# Substitutions in an antibody Fv against rice IN2-1 homolog B

The starting design was an antibody Fv modelled against a mostly helical face of the GST C-terminal domain of Protein IN2-1 homolog B, from Oryza sativa subsp. japonica. All structures and binding outcomes here were predicted, not measured.

Target sequence: DSEKQQFAEELLAYTDAFNKASYSSIVAKGDVCDEAVAALDKIEAALSKFNDGPFFLGQFSLVDIAYVPFIERFQIFFSGIKNYDITKGRPNLQKFIEEVNKIHAYTETKQDPQFLLEHTKKRL

Starting design: VH: QVQLVESGGGSVQPGRSLRLSCEASGFTFGNHHMHWVRQPPGKGLEWVSSIIANGGITAYADSVKGRFTISRDNARNSLYLQMNSLRLEDTAFYYCAKSGDIYSSKMFVIDYWGQGTLVTVSS VL: QSVLTQPPSASGTPGQRVTISCSGSSSNTRVLGFYWYQQLPGTAPKLLIYRNNKRYSGVPDRFSGSRSGTSASLAISGLRSEDEADYYCAALDLNGVNDWVFGTGTKVTVL

The two are predicted to dock like this:
């Protein structure tokens, strides 16, 4: 499917910018910055592109494998460091996270949020 | 000083099994997707199998599905390939390879290879 | 069946420019671009180029990559005797989950 292929290329190319915007906001002093909000909103919009499932291309694909580590870490970091729930106001992102957690492999191996958060706070 | 050291190769008859191991050092093993790629002597590279960093998703070439199983032990920095029902065409050097860190833009880039271990299947 | 086709050989004299093609079929999906590996005789492959045209750390700038549609090209300018090796393109197939495809390989000979 050429539409899904083109969108996959765009999303995979965007991973660096998503990571930079989000991480920069997490390490900065103060509240969540506008650039991180915009990056999260872009992800929220991207998850609505296809109607055949809750993942970036509808069905689970390589694109989801690329984004899950970032989304999981940033959900923990924004909640714990900025008191900011990345899923509030973002129903597609909420659904994505719920469906990823149902995938047996990710559920059984998901990193302990408290350990990850404490490790990151020590680095800040 | 990334190192990937394969072991467990050898000569076996068709239908037998071997288990390959790869010991990793010099990087945070659990943050990297890992791969097996093989090369029959004098021939080209053939991807065999991949496993994501946390071990939960695997992929296999059609030629080995149902016979080979990739696994990893992140506490021991080890990657494995269980090879069952071996065939003559499985004769090859088997390379352990890693991708970049999953938190970087290079998460899918296979960027380092071990020296390989030879598997010979012959009657 | 995903296949990346390369010419079996290429040659040049020292100082010349050699190019190696890599052709995919229309059934292939190349969402992360093309990769190039150098394999010197008796050694493991080493990454030269990732995502079409990005040189891996330590790779000389006389190696360059490009993509055109479903095809890719590796160029070696200023050919040197130490460039005599096998060269493989590779790509990650979107239709599978984390499935790699390697090209058929090109032996470069320095005359």
């Amino acid at each position: 499917d050429s539409e899904k292929q083109q969108f996959a290329e765009e999303l995979l190319a965007y991973t660096d910018a998503f990571n930079k915007a989000s991480y920069s906001s997490i390490v900065a002093k103060g509240d969540v910055c506008d650039e991180a909000v915009a990056a999260l909103d872009k992800i929220e919009a991207a998850l609505s592109k296809f109607n055949d499932g809750p993942f970036f291309l509808g069905q689970f694909s390589l694109v989801d494998i690329a984004y899950v580590p970032f989304i999981e870490r940033f959900q923990i970091f924004f909640s714990g460091i900025k008191n900011y729930d990345i899923t509030k106001g973002r129903p597609n992102l909420q659904k994505f996270i719920e469906e990823v957690n149902k995938i047996h492999a990710y559920t059984e191996t998901k990193q302990d949020p408290q350990f990850l958060l404490e490790h990151t706070k020590k680095r800040l | 000083q990334v190192q990937l050291v394969e072991s467990g190769g050898g000569s076996v008859q068709p239908g037998r099994s071997l288990r390959l191991s790869c010991e990793a050092s010099g990087f945070t093993f659990g943050n990297h997707h890992m791969h097996w790629v093989r090369q029959p002597p004098g021939k080209g590279l053939e991807w065999v199998s991949s496993i994501i960093a946390n071990g939960g998703i695997t992929a296999y070439a059609d030629s080995v599905k149902g016979r080979f199983t990739i696994s990893r032990d992140n506490a021991r920095n080890s990657l494995y390939l269980q090879m069952n029902s071996l065939r003559l065409e499985d004769t090859a050097f088997y390379y352990c390879a890693k991708s970049g860190d999953i938190y970087s833009s290079k998460m899918f880039v296979i960027d380092y290879w071990g020296q390989g271990t030879l598997v010979t299947v012959s009657s | 069946q995903s296949v990346l086709t390369q010419p079996p050989s290429a040659s040049g004299t020292p100082g010349q420019r050699v190019t190696i093609s890599c052709s995919g079929s229309s059934s292939n999906t190349r969402v992360l671009g093309f990769y190039w590996y150098q394999q010197l005789p008796g050694t493991a492959p080493k990454l030269l180029i990732y995502r079409n045209n990005k040189r891996y750390s330590g790779v000389p700038d006389r190696f360059s990559g490009s993509r055109s549609g479903t095809s890719a090209s590796l160029a070696i300018s200023g050919l040197r005797s130490e460039d005599e090796a096998d060269y493989y393109c590779a790509a990650l197939d979107l239709n599978g989950v984390n499935d790699w495809v390697f090209g058929t390989g090109t032996k470069v000979t320095v005359l």

Numbering is sequential along each chain. CDR-H3 occupied the middle of the site, with VH Ile102, Tyr103, Met107 and Phe108 covering target Leu62, Ile65, Ala66, Pro69 and Arg73. On one side, CDR-H2 reached target Phe60, Tyr106 and Thr109. On the other, CDR-L1 lay along the target helix bearing Gln5, Glu9 and Leu12, while CDR-L3 bridged that helix and the central patch.

## Round 1: VH Ile57→Asp / VH Tyr103→Phe

Taking on VH Ile57→Asp / VH Tyr103→Phe brought a large predicted loss of binding. VH Ile57 had rested against target Phe60 and Tyr106, and VH Tyr103 against target Pro69 and Arg73. The variant could not be placed reliably. A charge on an aromatic patch was a plausible cause, but the missing hydroxyl may also have mattered.

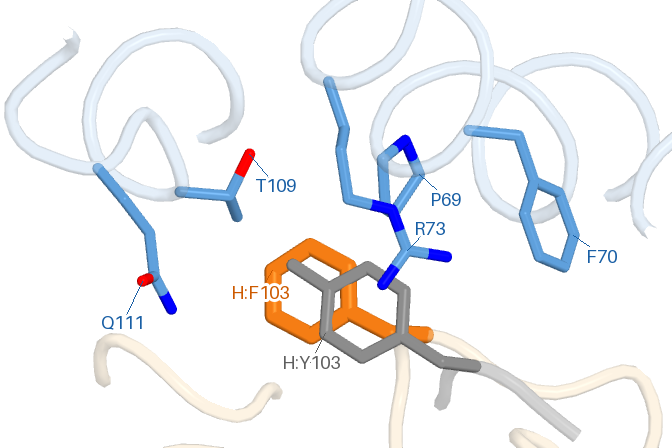
VH Tyr103→Phe near target Pro69, Arg73 and Gln111, with the old side chain gray, the new one orange and target residues blue. Each close-up shows one of several predicted models, with close polar atoms joined by dashes; only those that persist from model to model count as bonds in the text.

## Round 2: VH Ser105→Thr

With VH Ser105→Thr, the binder was predicted to hold the target about as firmly. Serine had grazed target Asp16, and threonine, larger by a methyl group, made fuller contact without evident benefit. The starting design was retained.

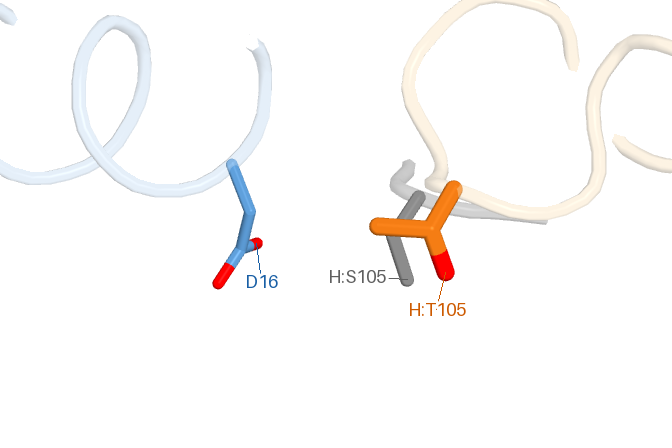
VH Ser105→Thr beside target Asp16.

## Round 3: VH Phe108→Ile / VL Arg30→His

The main finding for VH Phe108→Ile / VL Arg30→His was a greatly weakened predicted interaction. VH Phe108 had covered target Leu62, Ile65 and Ala66, whereas VL Arg30 had only brushed target Gln5 and Glu9. No dependable pose emerged. Losing the ring from the hydrophobic centre seemed the likelier cause, though neither substitution was tested alone.

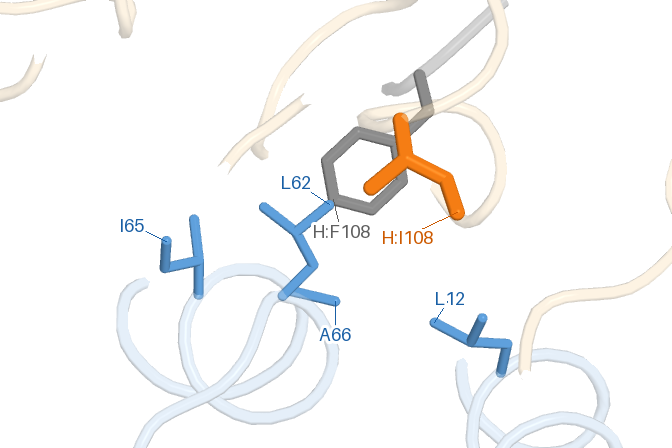
VH Phe108→Ile with target Leu12, Leu62, Ile65 and Ala66.

## Round 4: VH Ile57→Ala / VL Val97→His

The VH Ile57→Ala / VL Val97→His variant came down to this: it was predicted to bind far worse. Its position on the target was uncertain. Alanine would offer less surface to target Phe60 and Tyr106, and histidine would put a polar ring where valine had met target Ile65. Either could have disrupted hydrophobic packing.

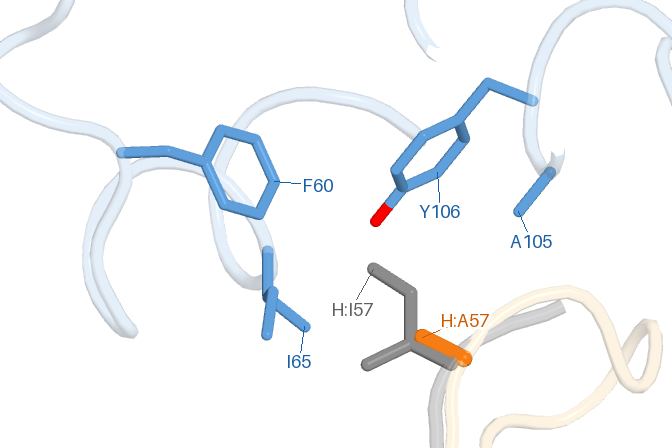
VH Ile57→Ala, overlaid on the earlier design's pose, with target Phe60, Ile65, Ala105 and Tyr106.

## Round 5: VL Thr29→Ser

Introducing VL Thr29→Ser resulted in improved predicted binding. Serine gave up threonine's contact with target Gln5, which instead hydrogen-bonded to the VL Val31 backbone. Farther away, VH Ser105 gained a hydrogen bond to target Asp16 and VH Ile57 reached target Ala105, while VL Val31 and Leu92 left target Leu12 and Leu62, respectively.

The smaller side chain may have let the Fv settle differently. This became the best design so far.

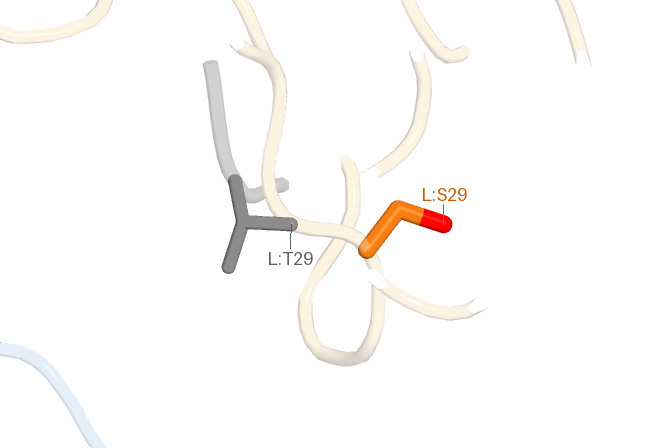
VL Thr29→Ser, with the old binder overlaid on the new pose and no target residue close enough to draw.

## Round 6: VL Ser29→Thr / VL Gly96→Lys

With VL Ser29→Thr / VL Gly96→Lys, the modelled binder held the target less firmly than the best design so far. Threonine skimmed target Gln5, and lysine lost glycine's marginal contact with target Leu62. Some VL packing returned, but the hydrogen bonds from VH Ser105 to target Asp16 and from VH Asn54 to the target Ala105 backbone disappeared. This resembled a reversal of round 5, although lysine may have contributed.

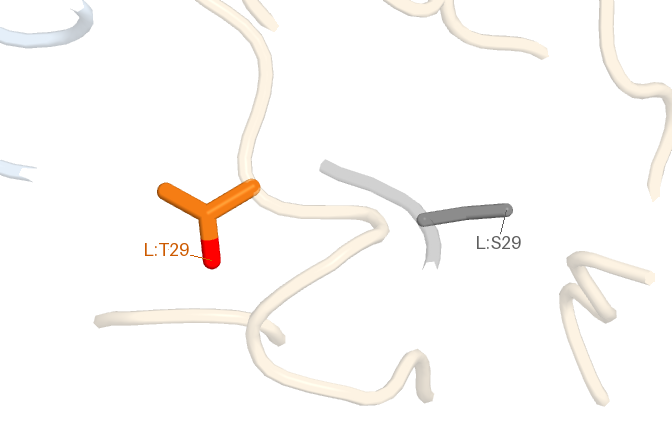
VL Ser29→Thr, with the old binder overlaid on the new pose and no target residue within drawing range.

## Round 7: VH Tyr103→Leu / VH Ser105→Thr

The key point about VH Tyr103→Leu / VH Ser105→Thr was that it sharply weakened the computed interaction. Leucine still met target Pro69 and Arg73 and added Phe70, but threonine lacked serine's hydrogen bond to target Asp16. Threonine had been tolerated in round 2, before that bond formed, so either the lost bond or the lost aromatic ring could have been responsible.

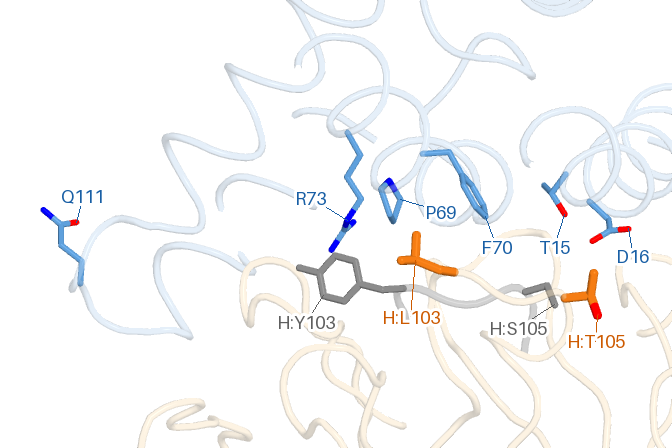
VH Tyr103→Leu / VH Ser105→Thr with target Asp16, Pro69, Phe70 and Arg73.

## Round 8: VH Ser104→Thr / VH Met107→Ala

For the VH Ser104→Thr / VH Met107→Ala variant, the upshot was better predicted binding. Threonine, like serine, only grazed target Phe70, and alanine gave up methionine's packing against target Ala66 and Phe70. Elsewhere, the VL Gly33 backbone gained a hydrogen bond to target Glu9. Less bulk in CDR-H3 may have let VL sit closer, but the two effects were not separated. Both substitutions were carried forward.

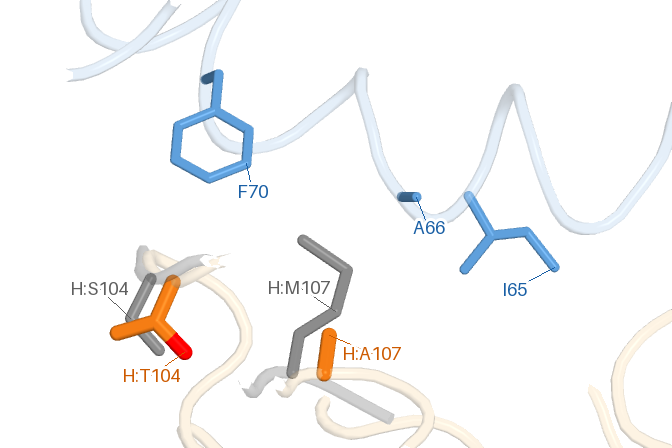
VH Ser104→Thr / VH Met107→Ala with target Ile65, Ala66 and Phe70.

## Round 9: VL Gly96→Pro

Taking on VL Gly96→Pro produced essentially no change in predicted binding. Glycine had lightly touched target Leu62, and proline made no lasting contact. This peripheral position apparently tolerated a stiffer backbone, but proline was not kept.

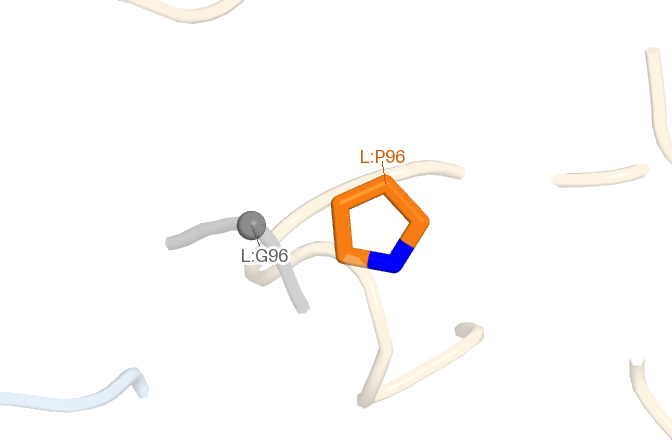
VL Gly96→Pro, with no target residue near enough to show.

## Round 10: VH His33→Gly / VH Ser105→Val

With VH His33→Gly / VH Ser105→Val, the binder was expected to hold the target far less firmly. No reliable pose was found. Valine lacked the hydroxyl that had bonded to target Asp16. VH His33 had scarcely reached target Ile65, but glycine there could also have loosened CDR-H1.

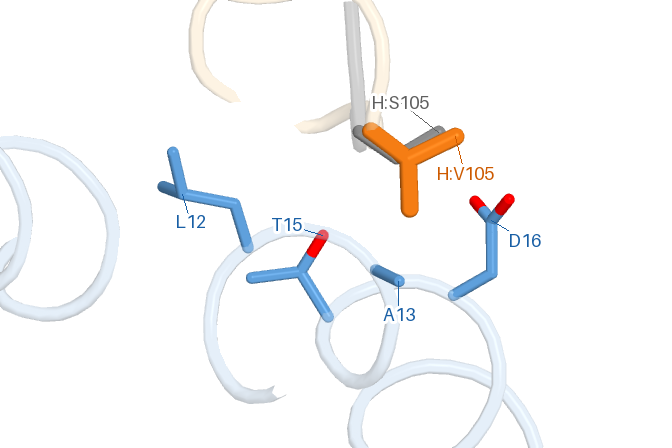
VH Ser105→Val, overlaid on the earlier design's pose, with target Leu12, Ala13, Thr15 and Asp16.

## Round 11: VH Tyr103→Asn

The thing to note about VH Tyr103→Asn was that it greatly weakened the predicted interaction. Asparagine stayed against target Arg73 and even hydrogen-bonded to it, but no longer reached target Pro69. This single substitution suggested that a new polar bond could not replace tyrosine's broad ring, a shape well suited to lying against proline.

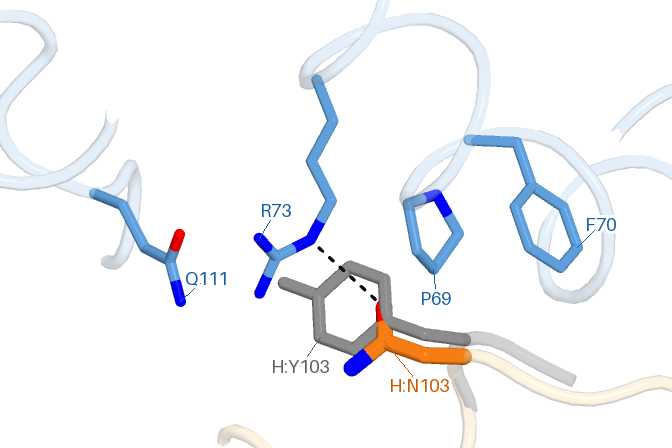
VH Tyr103→Asn with target Pro69, Phe70, Arg73 and Gln111.

## Round 12: VH Tyr103→Glu / VL Val97→Ile

The verdict on the VH Tyr103→Glu / VL Val97→Ile variant was far worse computed binding. Glutamate formed a salt bridge with target Arg73 but lost Pro69. Isoleucine fitted more closely than valine against target Phe60 and Ile65, while VL Leu32 left target Leu12. Echoing round 11, polar pairing seemed a poor trade for the ring, although glutamate was not tested alone.

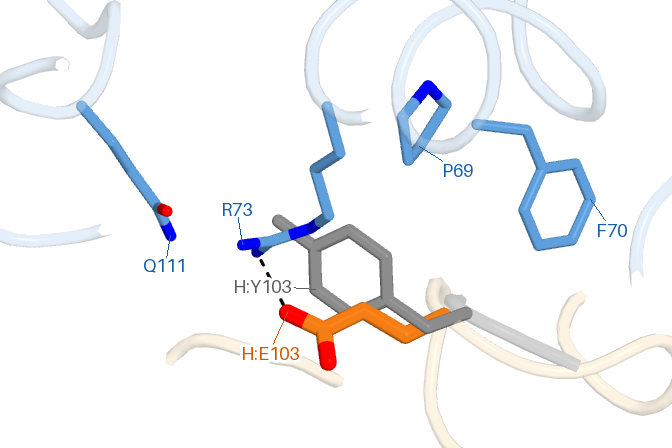
VH Tyr103→Glu with target Pro69, Phe70, Arg73 and Gln111.

## Round 13: VL Asn95→Ser / VL Asn98→Leu

Introducing VL Asn95→Ser / VL Asn98→Leu gave an improvement in modelled binding. Neither asparagine had engaged the target consistently, nor did the new serine. Leucine, however, settled against target Ile65. VH Ile57 also gained contact with target Tyr106, while VL Leu32 lost target Leu12. Better coverage of the hydrophobic centre was a reasonable explanation, though serine's share was unknown. The pair joined the best design so far.

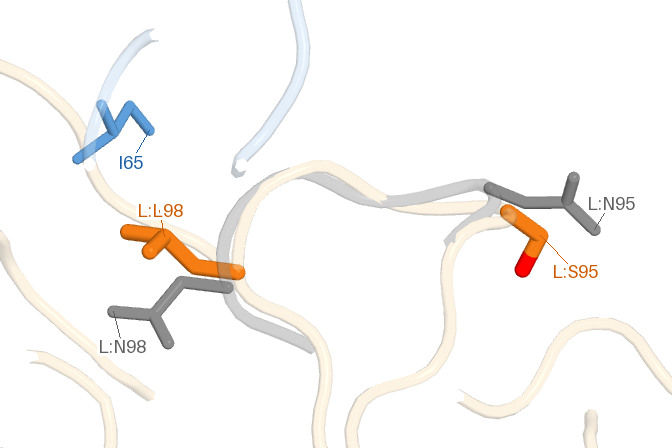
VL Asn95→Ser / VL Asn98→Leu with target Ile65.

## Round 14: VH Tyr103→Trp / VL Leu94→Ile

With VH Tyr103→Trp / VL Leu94→Ile, the binder was predicted to hold the target less firmly. Tryptophan kept target Pro69 and Arg73 and added Phe70, but lost the hydrogen bond that tyrosine by then made to target Gln111. Isoleucine retained target Gln5 and Leu57 but missed Leu62. Either loss might have outweighed a new hydrogen bond from the VH Ser105 backbone to target Asp16.

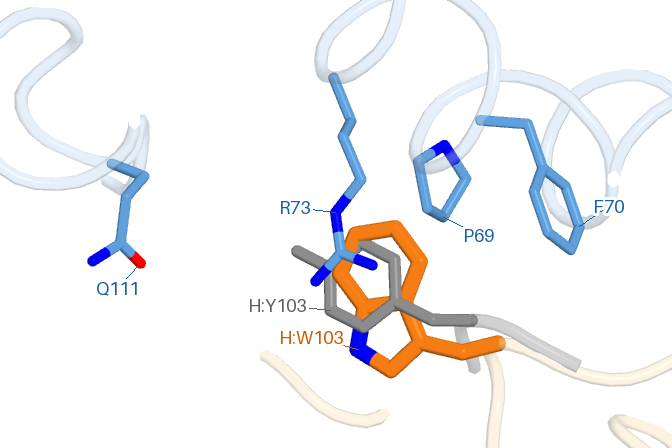
VH Tyr103→Trp with target Pro69, Phe70, Arg73 and Gln111.

## Round 15: VL Ser29→Lys

The finding for VL Ser29→Lys was that it left the predicted interaction much as it was. Serine had only brushed target Gln5, and lysine found no stable partner, perhaps because it faced solvent. Serine was retained.

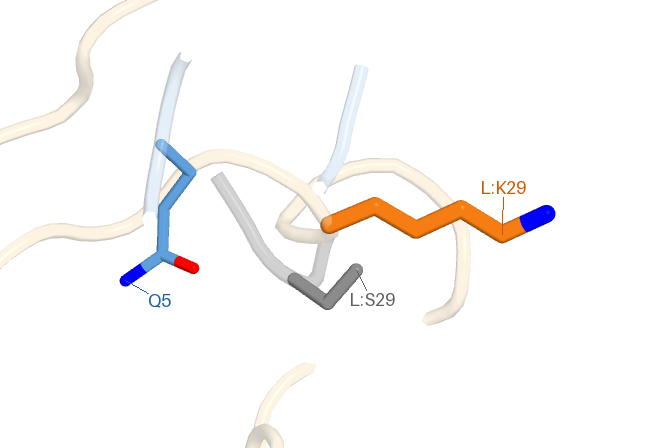
VL Ser29→Lys near target Gln5.

## The final design

The best design overall came from round 13 and combined VH Ser104→Thr / VH Met107→Ala with VL Thr29→Ser / VL Asn95→Ser / VL Asn98→Leu. It was predicted to bind far better than the start, with a confidently modelled interface.

Final design: VH: QVQLVESGGGSVQPGRSLRLSCEASGFTFGNHHMHWVRQPPGKGLEWVSSIIANGGITAYADSVKGRFTISRDNARNSLYLQMNSLRLEDTAFYYCAKSGDIYTSKAFVIDYWGQGTLVTVSS VL: QSVLTQPPSASGTPGQRVTISCSGSSSNSRVLGFYWYQQLPGTAPKLLIYRNNKRYSGVPDRFSGSRSGTSASLAISGLRSEDEADYYCAALDLSGVLDWVFGTGTKVTVL

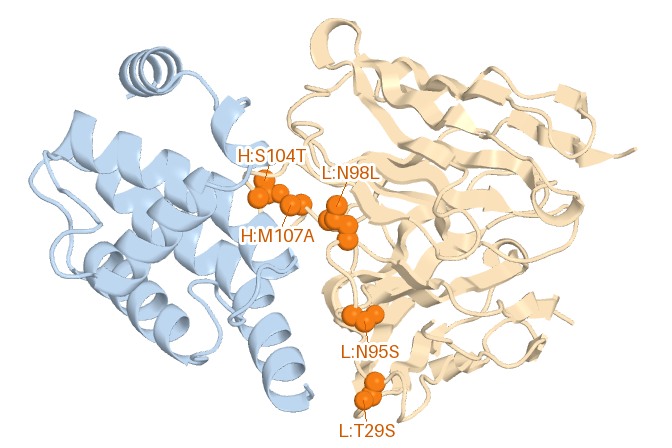
The whole final complex, with the target pale blue, the binder pale orange and side chains that differ from the start as orange spheres.

## What the target wants from a binder

The predictions favored hydrophobic coverage of target Phe60, Leu62, Ile65 and Ala66, supplied by aromatic VH Phe108 and aliphatic VH Ile52, VH Ile57, VL Leu94 and VL Leu98. Beside this patch they favored VH Tyr103, which combined packing against target Pro69 and Arg73 with a hydrogen bond to target Gln111. Every variant replacing it fared worse, though only asparagine was tested alone.

The preferred rim was polar. VH Ser105 offered a small hydroxyl side chain to target Asp16, and VH Asn54 bonded to target Thr109 and the Ala105 backbone. The VL Val31 and Gly33 backbones engaged target Gln5 and Glu9, with framework VL Arg67 adding a salt bridge to the latter.

The predictions argued against trading the VH Tyr103 ring for polar pairing with target Arg73. Paired substitutions also cautioned against shrinking or charging VH Ile57, removing the VH Phe108 ring or sacrificing the VH Ser105 hydrogen bond. Not every contact needed preserving, however: VL Ser29 and VH Ala107 each surrendered packing in designs whose predicted binding improved.